Target, HEPN domain-containing protein: MIKIEIAEHINQYEYNEKVIEWCQSSEFPYYDWVIIITFYSALHKIDCCLHQIGLTDRDITSFRNEAKYGHQARNYEVMLNFKEIKQDYITLYTECRKLRYDQYKLNDISKEDLESFINIWYNKIKPFSLSKRSNSSKEIKRRRYKRKI

Starting minibinder: MDVSDEQRRRGSRFYLAFFAAVRADGTEPDKDDQETMAAYAQRVLDDYGFEGYRVRPVPGDPDLLEVRDEDGMTYPLPLLIVLQMVNIAASERQ

Predicted complex (target, then binder):
Amino acid sequence: MIKIEIAEHINQYEYNEKVIEWCQSSEFPYYDWVIIITFYSALHKIDCCLHQIGLTDRDITSFRNEAKYGHQARNYEVMLNFKEIKQDYITLYTECRKLRYDQYKLNDISKEDLESFINIWYNKIKPFSLSKRSNSSKEIKRRRYKRKI
Amino acid sequence: MDVSDEQRRRGSRFYLAFFAAVRADGTEPDKDDQETMAAYAQRVLDDYGFEGYRVRPVPGDPDLLEVRDEDGMTYPLPLLIVLQMVNIAASERQ
């Protein structure tokens, strides 16, 4: 299950990267949409990392925070497990939420706003990886896994 | 791509409104070829109150559609963006 979920997130991440690349190379001027796609690219990257430490999609989206689900549950797991990038991820989430959920209908997003979003926050998350750790997948799961305690 | 401030604002409104329509529709295109995707996008526009909006394949670019709004202003609609909208909507239903 986790291996299947990782592959799906990798595919979505790669797909979002193609869209971002196309938007940049074509100078696509609808920056609101580029911000939304960029956030979802970061989300899929983060979910890959959360799966690598042993969390399922259910663990990520619904379980460990009372009454939290969806993005709120994921945000909690990022803040708990990925302290290096937590602030960057939460900023991406917050700016995307402003665009999607009517709080800031029809924002006038400038090219500079988009460039800041990518260069300051997204580009820190994009290279984030657990691959340089010497820990095995088994060791990571044991550290995270609290059953039998 | 240089566009006027007005076109940029109208296009941003379009992409967000179209995404909301894709989410509310809840269906997926049968295939991801240009003609199928154009028909999918047109049906979503028709079903969700985009009066006078037309979608067409862009000649010579199999990965790109064009949307024309009721005032004749046009917006690019890459197949990749439509599929991404569909994928996001599907993941949110989980």
């Amino acid at each position: 299950m986790i291996k299947i979920e990782i592959a799906e997130h990798i595919n979505q991440y790669e797909y979002n990267e193609k869209v971002i690349e196309w938007c940049q190379s074509s100078e696509f001027p609808y920056y609101d949409w580029v911000i939304i796609i960029t956030f979802y690219s970061a989300l899929h990257k983060i979910d890959c990392c959360l799966h690598q430490i042993g969390l399922t999609d259910r663990d990520i989206t619904s379980f460990r925070n009372e009454a939290k689900y969806g993005h709120q549950a994921r945000n909690y797991e990022v803040m708990l497990n990925f302290k290096e990038i937590k602030q960057d991820y939460i900023t991406l989430y917050t700016e995307c939420r402003k665009l999607r959920y009517d709080q800031y209908k029809l924002n006038d997003i400038s090219k500079e706003d988009l460039e800041s979003f990518i260069n300051i926050w997204y580009n820190k998350i994009k290279p984030f990886s657990l691959s340089k750790r010497s820990n095995s997948s088994k060791e990571i799961k044991r550290r995270r896994y609290k059953r039998k305690i | 791509m240089d566009v006027s401030d007005e076109q940029r604002r109208r296009g941003s409104r379009f992409y967000l409104a179209f995404f909301a329509a894709v989410r509310a529709d809840g269906t997926e295109p049968d295939k991801d070829d240009q003609e199928t995707m154009a028909a999918y996008a047109q049906r979503v526009l028709d079903d969700y109150g985009f009066e006078g909006y037309r979608v067409r394949p862009v000649p010579g670019d199999p990965d790109l559609l064009e949307v024309r709004d009721e005032d004749g202003m046009t917006y690019p609609l890459p197949l990749l963006i439509v599929l991404q909208m569909v994928n996001i909507a599907a993941s949110e239903r989980q």

All structures and binding outcomes here are computed predictions, not measurements.

## Candidate 1

Problem: The binder's loop residue M1 touches target P29 and makes backbone hydrogen bonds with S26 and E27. How would M1F fare against the starting design?

Solution: Likely better, so this becomes the template for further mutations. F1 keeps the S26 bond and lies against target W22, S26, F28 and P29. Its ring probably covers this largely nonpolar patch more fully than methionine does.

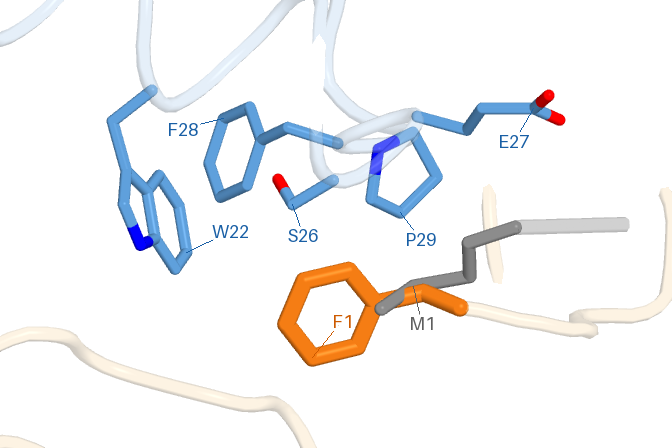
M1F, with the old side chain gray, the new one orange, and target W22, S26, E27, F28 and P29 blue. These views use one predicted model apiece and draw its polar contacts as dashes; the text goes by what most predictions agree on, which may be fewer bonds.

## Candidate 2

Problem: R9, in the binder's first helix, has no lasting target contact. Is R9E expected to enhance or reduce affinity?

Solution: Neither is expected, and the template stays. E9 touches target N107 but gains no salt bridge, which may explain why reversing the charge matters little.

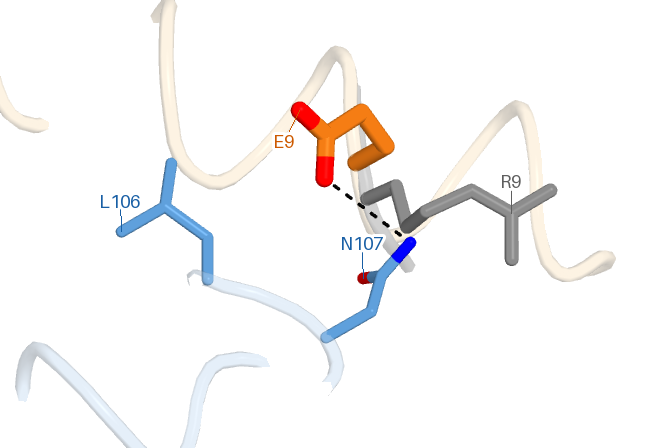
R9E beside target L106 and N107.

## Candidate 3

Problem: Consider Y75A with M85K. Binder Y75, on the third strand, grazes target Y30, while M85, in the third helix, rests on target W33. Does the pair raise, lower or preserve predicted binding?

Solution: It lowers it greatly and is dropped. A75 and K85 contact the same partners, but binder I81 loses target W33. Burying lysine's charge in a hydrophobic patch is a plausible cost, though neither mutation is tested alone.

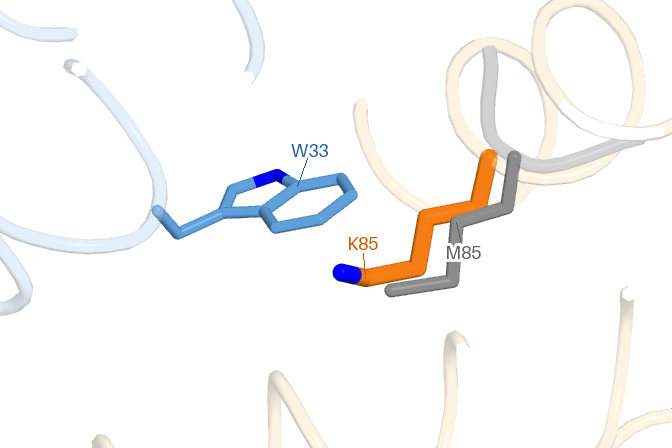
M85K beside target W33.

## Candidate 4

Problem: Were the binder to carry M85F, replacing the methionine on target W33, how would it fare?

Solution: Likely worse than the template, so M85 stays. F85 still meets W33, while binder I81 again loses it. Hydrophobicity alone seems insufficient: flexible methionine may fit where a rigid ring disturbs its neighbors.

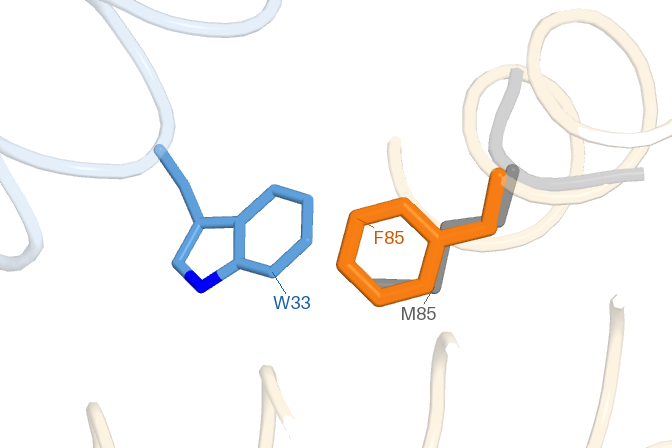
M85F beside target W33.

## Candidate 5

Problem: L16, in the binder's first helix, only brushes target D32, I36 and L99. Is L16H expected to enhance or reduce affinity?

Solution: Neither is expected, so L16 stays. H16 hydrogen-bonds to target D32 and the L99 backbone, and contacts W33, L99 and L106. The new bonds may only repay the cost of removing water from polar groups.

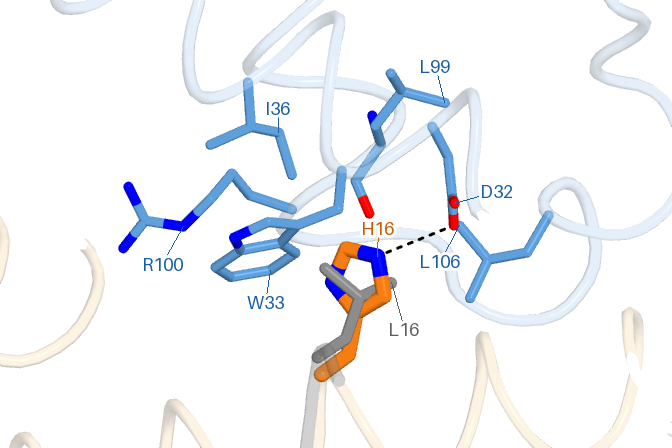
L16H among target D32, W33, I36, L99, R100 and L106.

## Candidate 6

Problem: Consider V3N, in the binder's opening loop, where valine sits against target P29. Does it raise, lower or preserve predicted binding?

Solution: It lowers it, so V3 stays. N3 hardly reaches P29, and hydrogen bonds gained elsewhere do not compensate. A polar amide is probably a poor partner for proline's nonpolar ring.

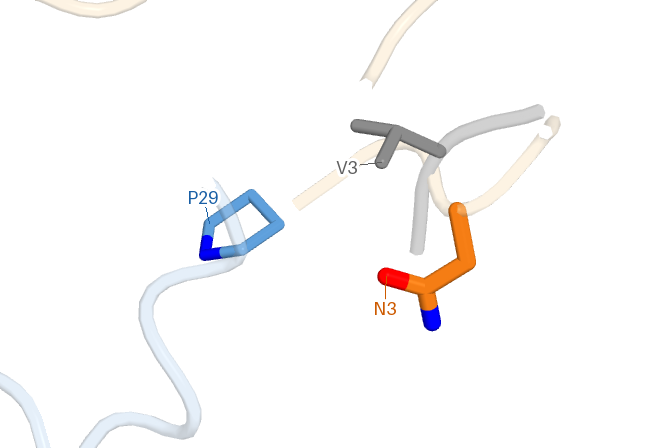
V3N beside target P29.

## Candidate 7

Problem: E92, in the binder's third helix, hydrogen-bonds to target Y40 and forms a salt bridge with R100. How would E92M compare with the template?

Solution: Likely worse, so E92 stays. M92 leans on target Y40 but makes neither polar interaction, and their loss probably outweighs the new packing.

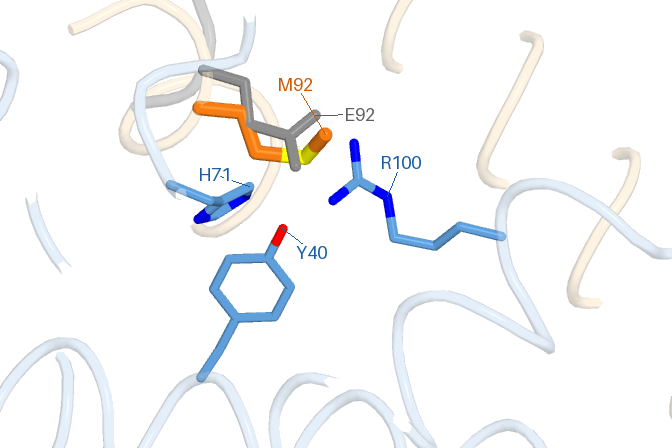
E92M near target Y40, H71 and R100.

## Candidate 8

Problem: Binder F1 covers target W22, S26, F28 and P29, while I81, in the third helix, contacts target V19, F28 and W33. Is F1I with I81Y expected to enhance or reduce affinity?

Solution: A large reduction is expected, and both are dropped. No reliable bound arrangement emerges, so contacts cannot explain the result. Tyrosine may be too bulky at position 81, but the simultaneous loss of the F1 ring clouds the cause.

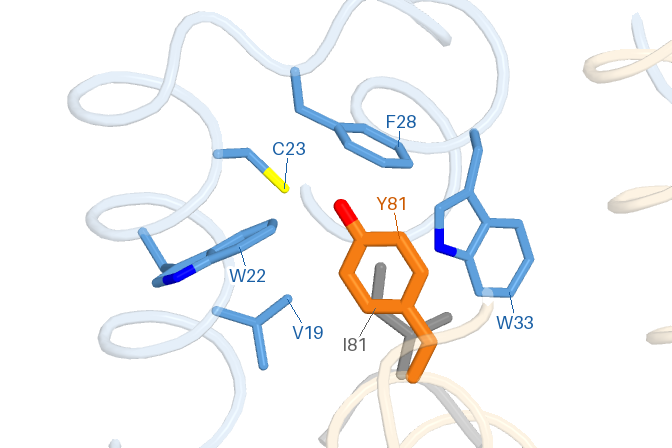
I81Y among target V19, W22, C23, F28 and W33.

## Candidate 9

Problem: Consider R23A, which removes a positive charge in the binder's first helix close to target R100. Does it raise, lower or preserve predicted binding?

Solution: It roughly preserves it, and the template stays. A23 has no stable target contact, while binder E92 gains packing against target Y40 and a hydrogen bond to H71. Any repulsion between the arginines is apparently minor.

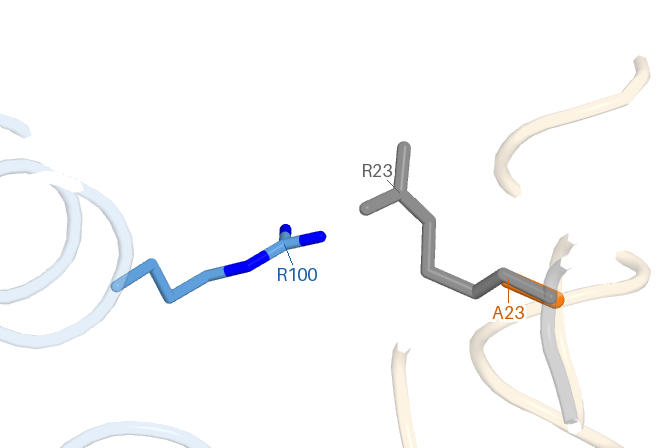
R23A near target R100.

## Candidate 10

Problem: Were the binder to carry F1I alone, replacing the ring against target W22, S26, F28 and P29, how would it fare?

Solution: Likely worse, so F1 stays. I1 retains only the backbone bond to target S26 and the contact with P29, suggesting that isoleucine cannot span the patch. The larger drop in candidate 8 implies that I81Y adds harm there.

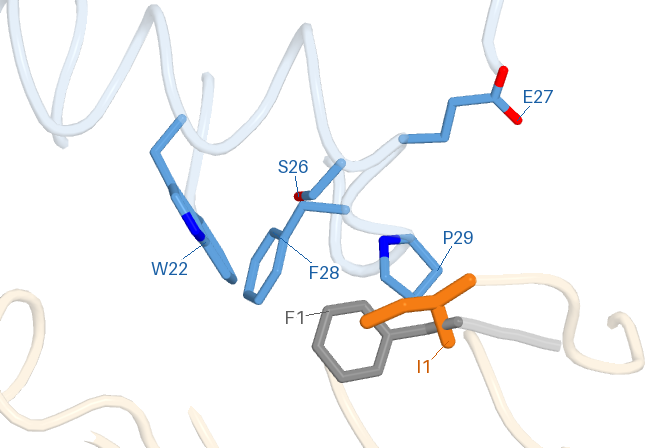
F1I beside target W22, S26, E27, F28 and P29.

## Candidate 11

Problem: Binder F1 spans that same patch, and L16 lightly touches target D32, I36 and L99. Is F1Y with L16N expected to enhance or reduce affinity?

Solution: It is expected to reduce it, and neither is kept. Y1 holds the target S26 bond and P29 contact but loses W22 and F28. Binder N16 hydrogen-bonds to target W33, which binder I81 no longer touches. Added polarity may suit these aromatic surfaces poorly, although either mutation could be responsible.

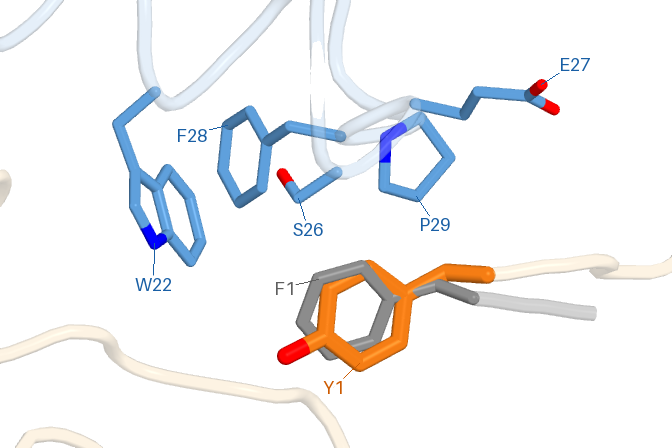
F1Y beside target W22, S26, E27, F28 and P29.

## Candidate 12

Problem: Consider R8L with Q84F. R8, in the binder's first helix, touches target P29 and hydrogen-bonds to its backbone. Q84, in the third helix, contacts target Y15, V19 and I37 and hydrogen-bonds to N16 and W33. Does the pair raise, lower or preserve predicted binding?

Solution: It raises it, and both mutations join M1F in the template. L8 lies against target P29 and Y30, and F84 against target N16, I37 and Y40. The old residues' hydrogen bonds disappear, as do binder E92's polar links and binder I81's contact with target W33, so none is indispensable. Better nonpolar packing probably outweighs these losses, but neither mutation can be credited separately.

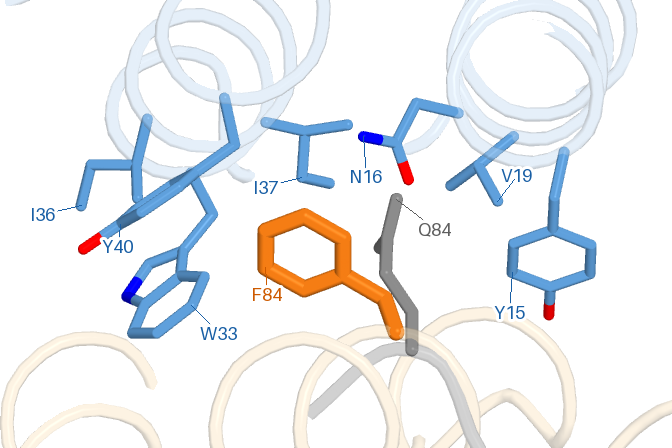
Q84F among target Y15, N16, V19, W33, I36, I37 and Y40.

## Candidate 13

Problem: In the binder's first helix, S12 hydrogen-bonds to target D32 and touches L106, while binder Y15 nestles against target F28, Y30 and W33. How would S12N with Y15I fare against the new template?

Solution: Likely far worse, so both are dropped. The binder cannot be placed with confidence, leaving no new contacts to interpret. Removing a ring from the aromatic cluster is a plausible cause, though S12N may contribute.

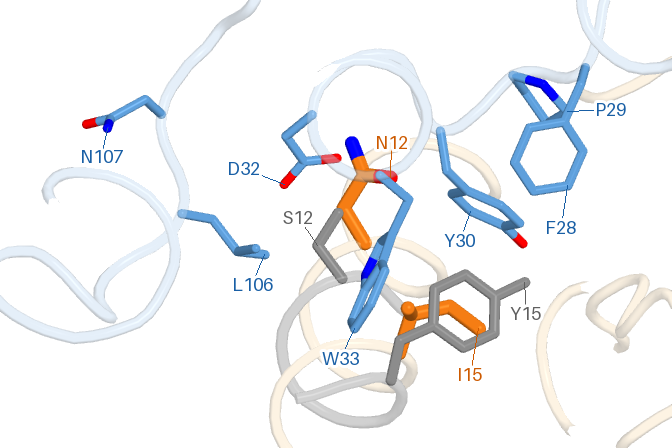
S12N and Y15I near target F28, Y30, D32, W33 and L106.

## Candidate 14

Problem: Binder S12 meets target D32 and L106, and binder I81 now contacts target F28 and I37. Is S12R with I81L expected to enhance or reduce affinity?

Solution: It is expected to reduce it, and the template stays. R12 forms a salt bridge with target D32, hydrogen-bonds to the L106 backbone and reaches Y30 and N107. L81 trades target I37 for W33, which binder L16 loses. The added contacts do not explain the decline; arginine's bulk or leucine's different branching may disturb the fit.

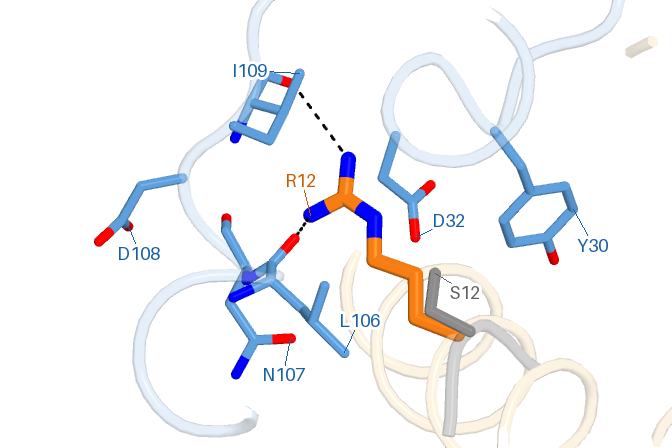
S12R near target Y30, D32, L106 and N107.

## Candidate 15

Problem: Consider L16Y with L83G. Binder L16 now rests against target W33 and L106, and L83, in the third helix, against target Y15. Does the pair raise, lower or preserve predicted binding?

Solution: It roughly preserves it, and neither is kept. Y16 hydrogen-bonds to target D32 and the L99 backbone and contacts W33 and I36, while G83 scarcely meets target Y15. Both mutations may be neutral, or a gain may cancel a loss.

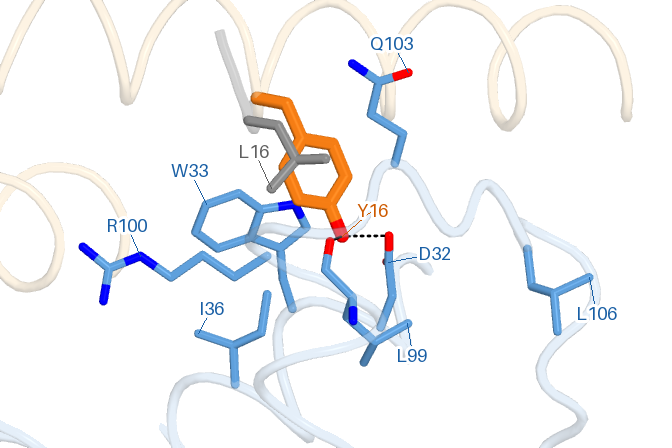
L16Y among target D32, W33, I36, L99 and L106.

## Candidate 16

Problem: Binder F1 contacts target W22 and S26 through P29. L80, in the binder's third helix, touches target Y15, V19 and W22, with a backbone hydrogen bond to that tyrosine. How would F1M with L80P fare?

Solution: Likely far worse, and both are dropped. M1 makes no lasting contact, and P80 keeps only the hydrogen bond and packing against target V19. Both positions thus lose target W22, and proline may also strain the helix, though their shares cannot be separated.

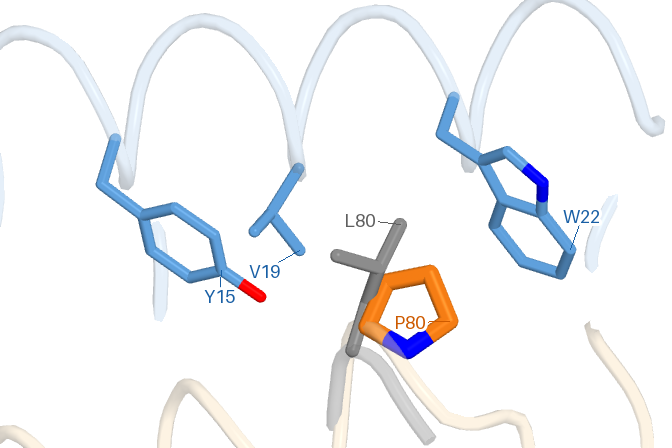
L80P beside target Y15, V19 and W22.

## What the predictions favor

The best design is candidate 12, carrying M1F, R8L and Q84F. It has a confidently modelled interface and is predicted to bind far better than the starting design.

Final sequence: FDVSDEQLRRGSRFYLAFFAAVRADGTEPDKDDQETMAAYAQRVLDDYGFEGYRVRPVPGDPDLLEVRDEDGMTYPLPLLIVLFMVNIAASERQ

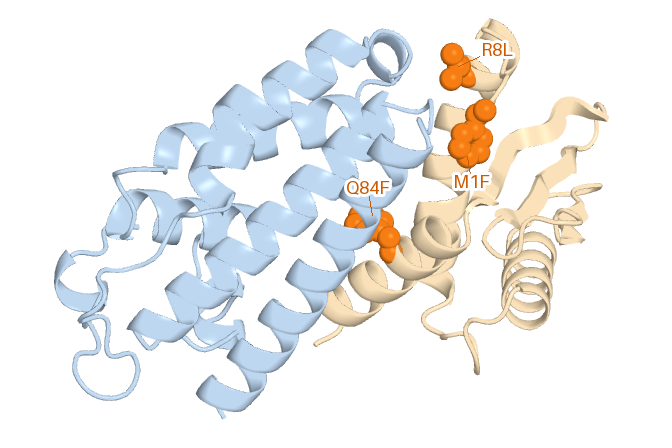
The final complex, with the target pale blue, the binder pale orange and the side chains changed by M1F, R8L and Q84F as orange spheres.

The predictions favor well-fitted nonpolar side chains over the target's W22, F28, P29, Y30 and W33. On the binder, single mutations support phenylalanine at position 1, nonpolar valine at 3 and flexible methionine at 85. Leucine at 8 and phenylalanine at 84 help as a pair, with the ring reaching target I37 and Y40. Paired mutations suggest, less firmly, keeping an aromatic residue at 15, a small serine at 12 facing target D32, leucine at 80 and isoleucine at 81. Glutamate beats methionine at 92 while it engages target Y40 and R100, although the final design lacks those links.

Binder positions 9, 16 and 23 tolerate the single mutations tried, and extra hydrogen bonds alone promise no gain. The predictions argue against losing the ring at 1, a polar amide at 3 and a rigid ring at 85, and more tentatively against a charge at 85, a bulky aromatic at 81 and proline at 80.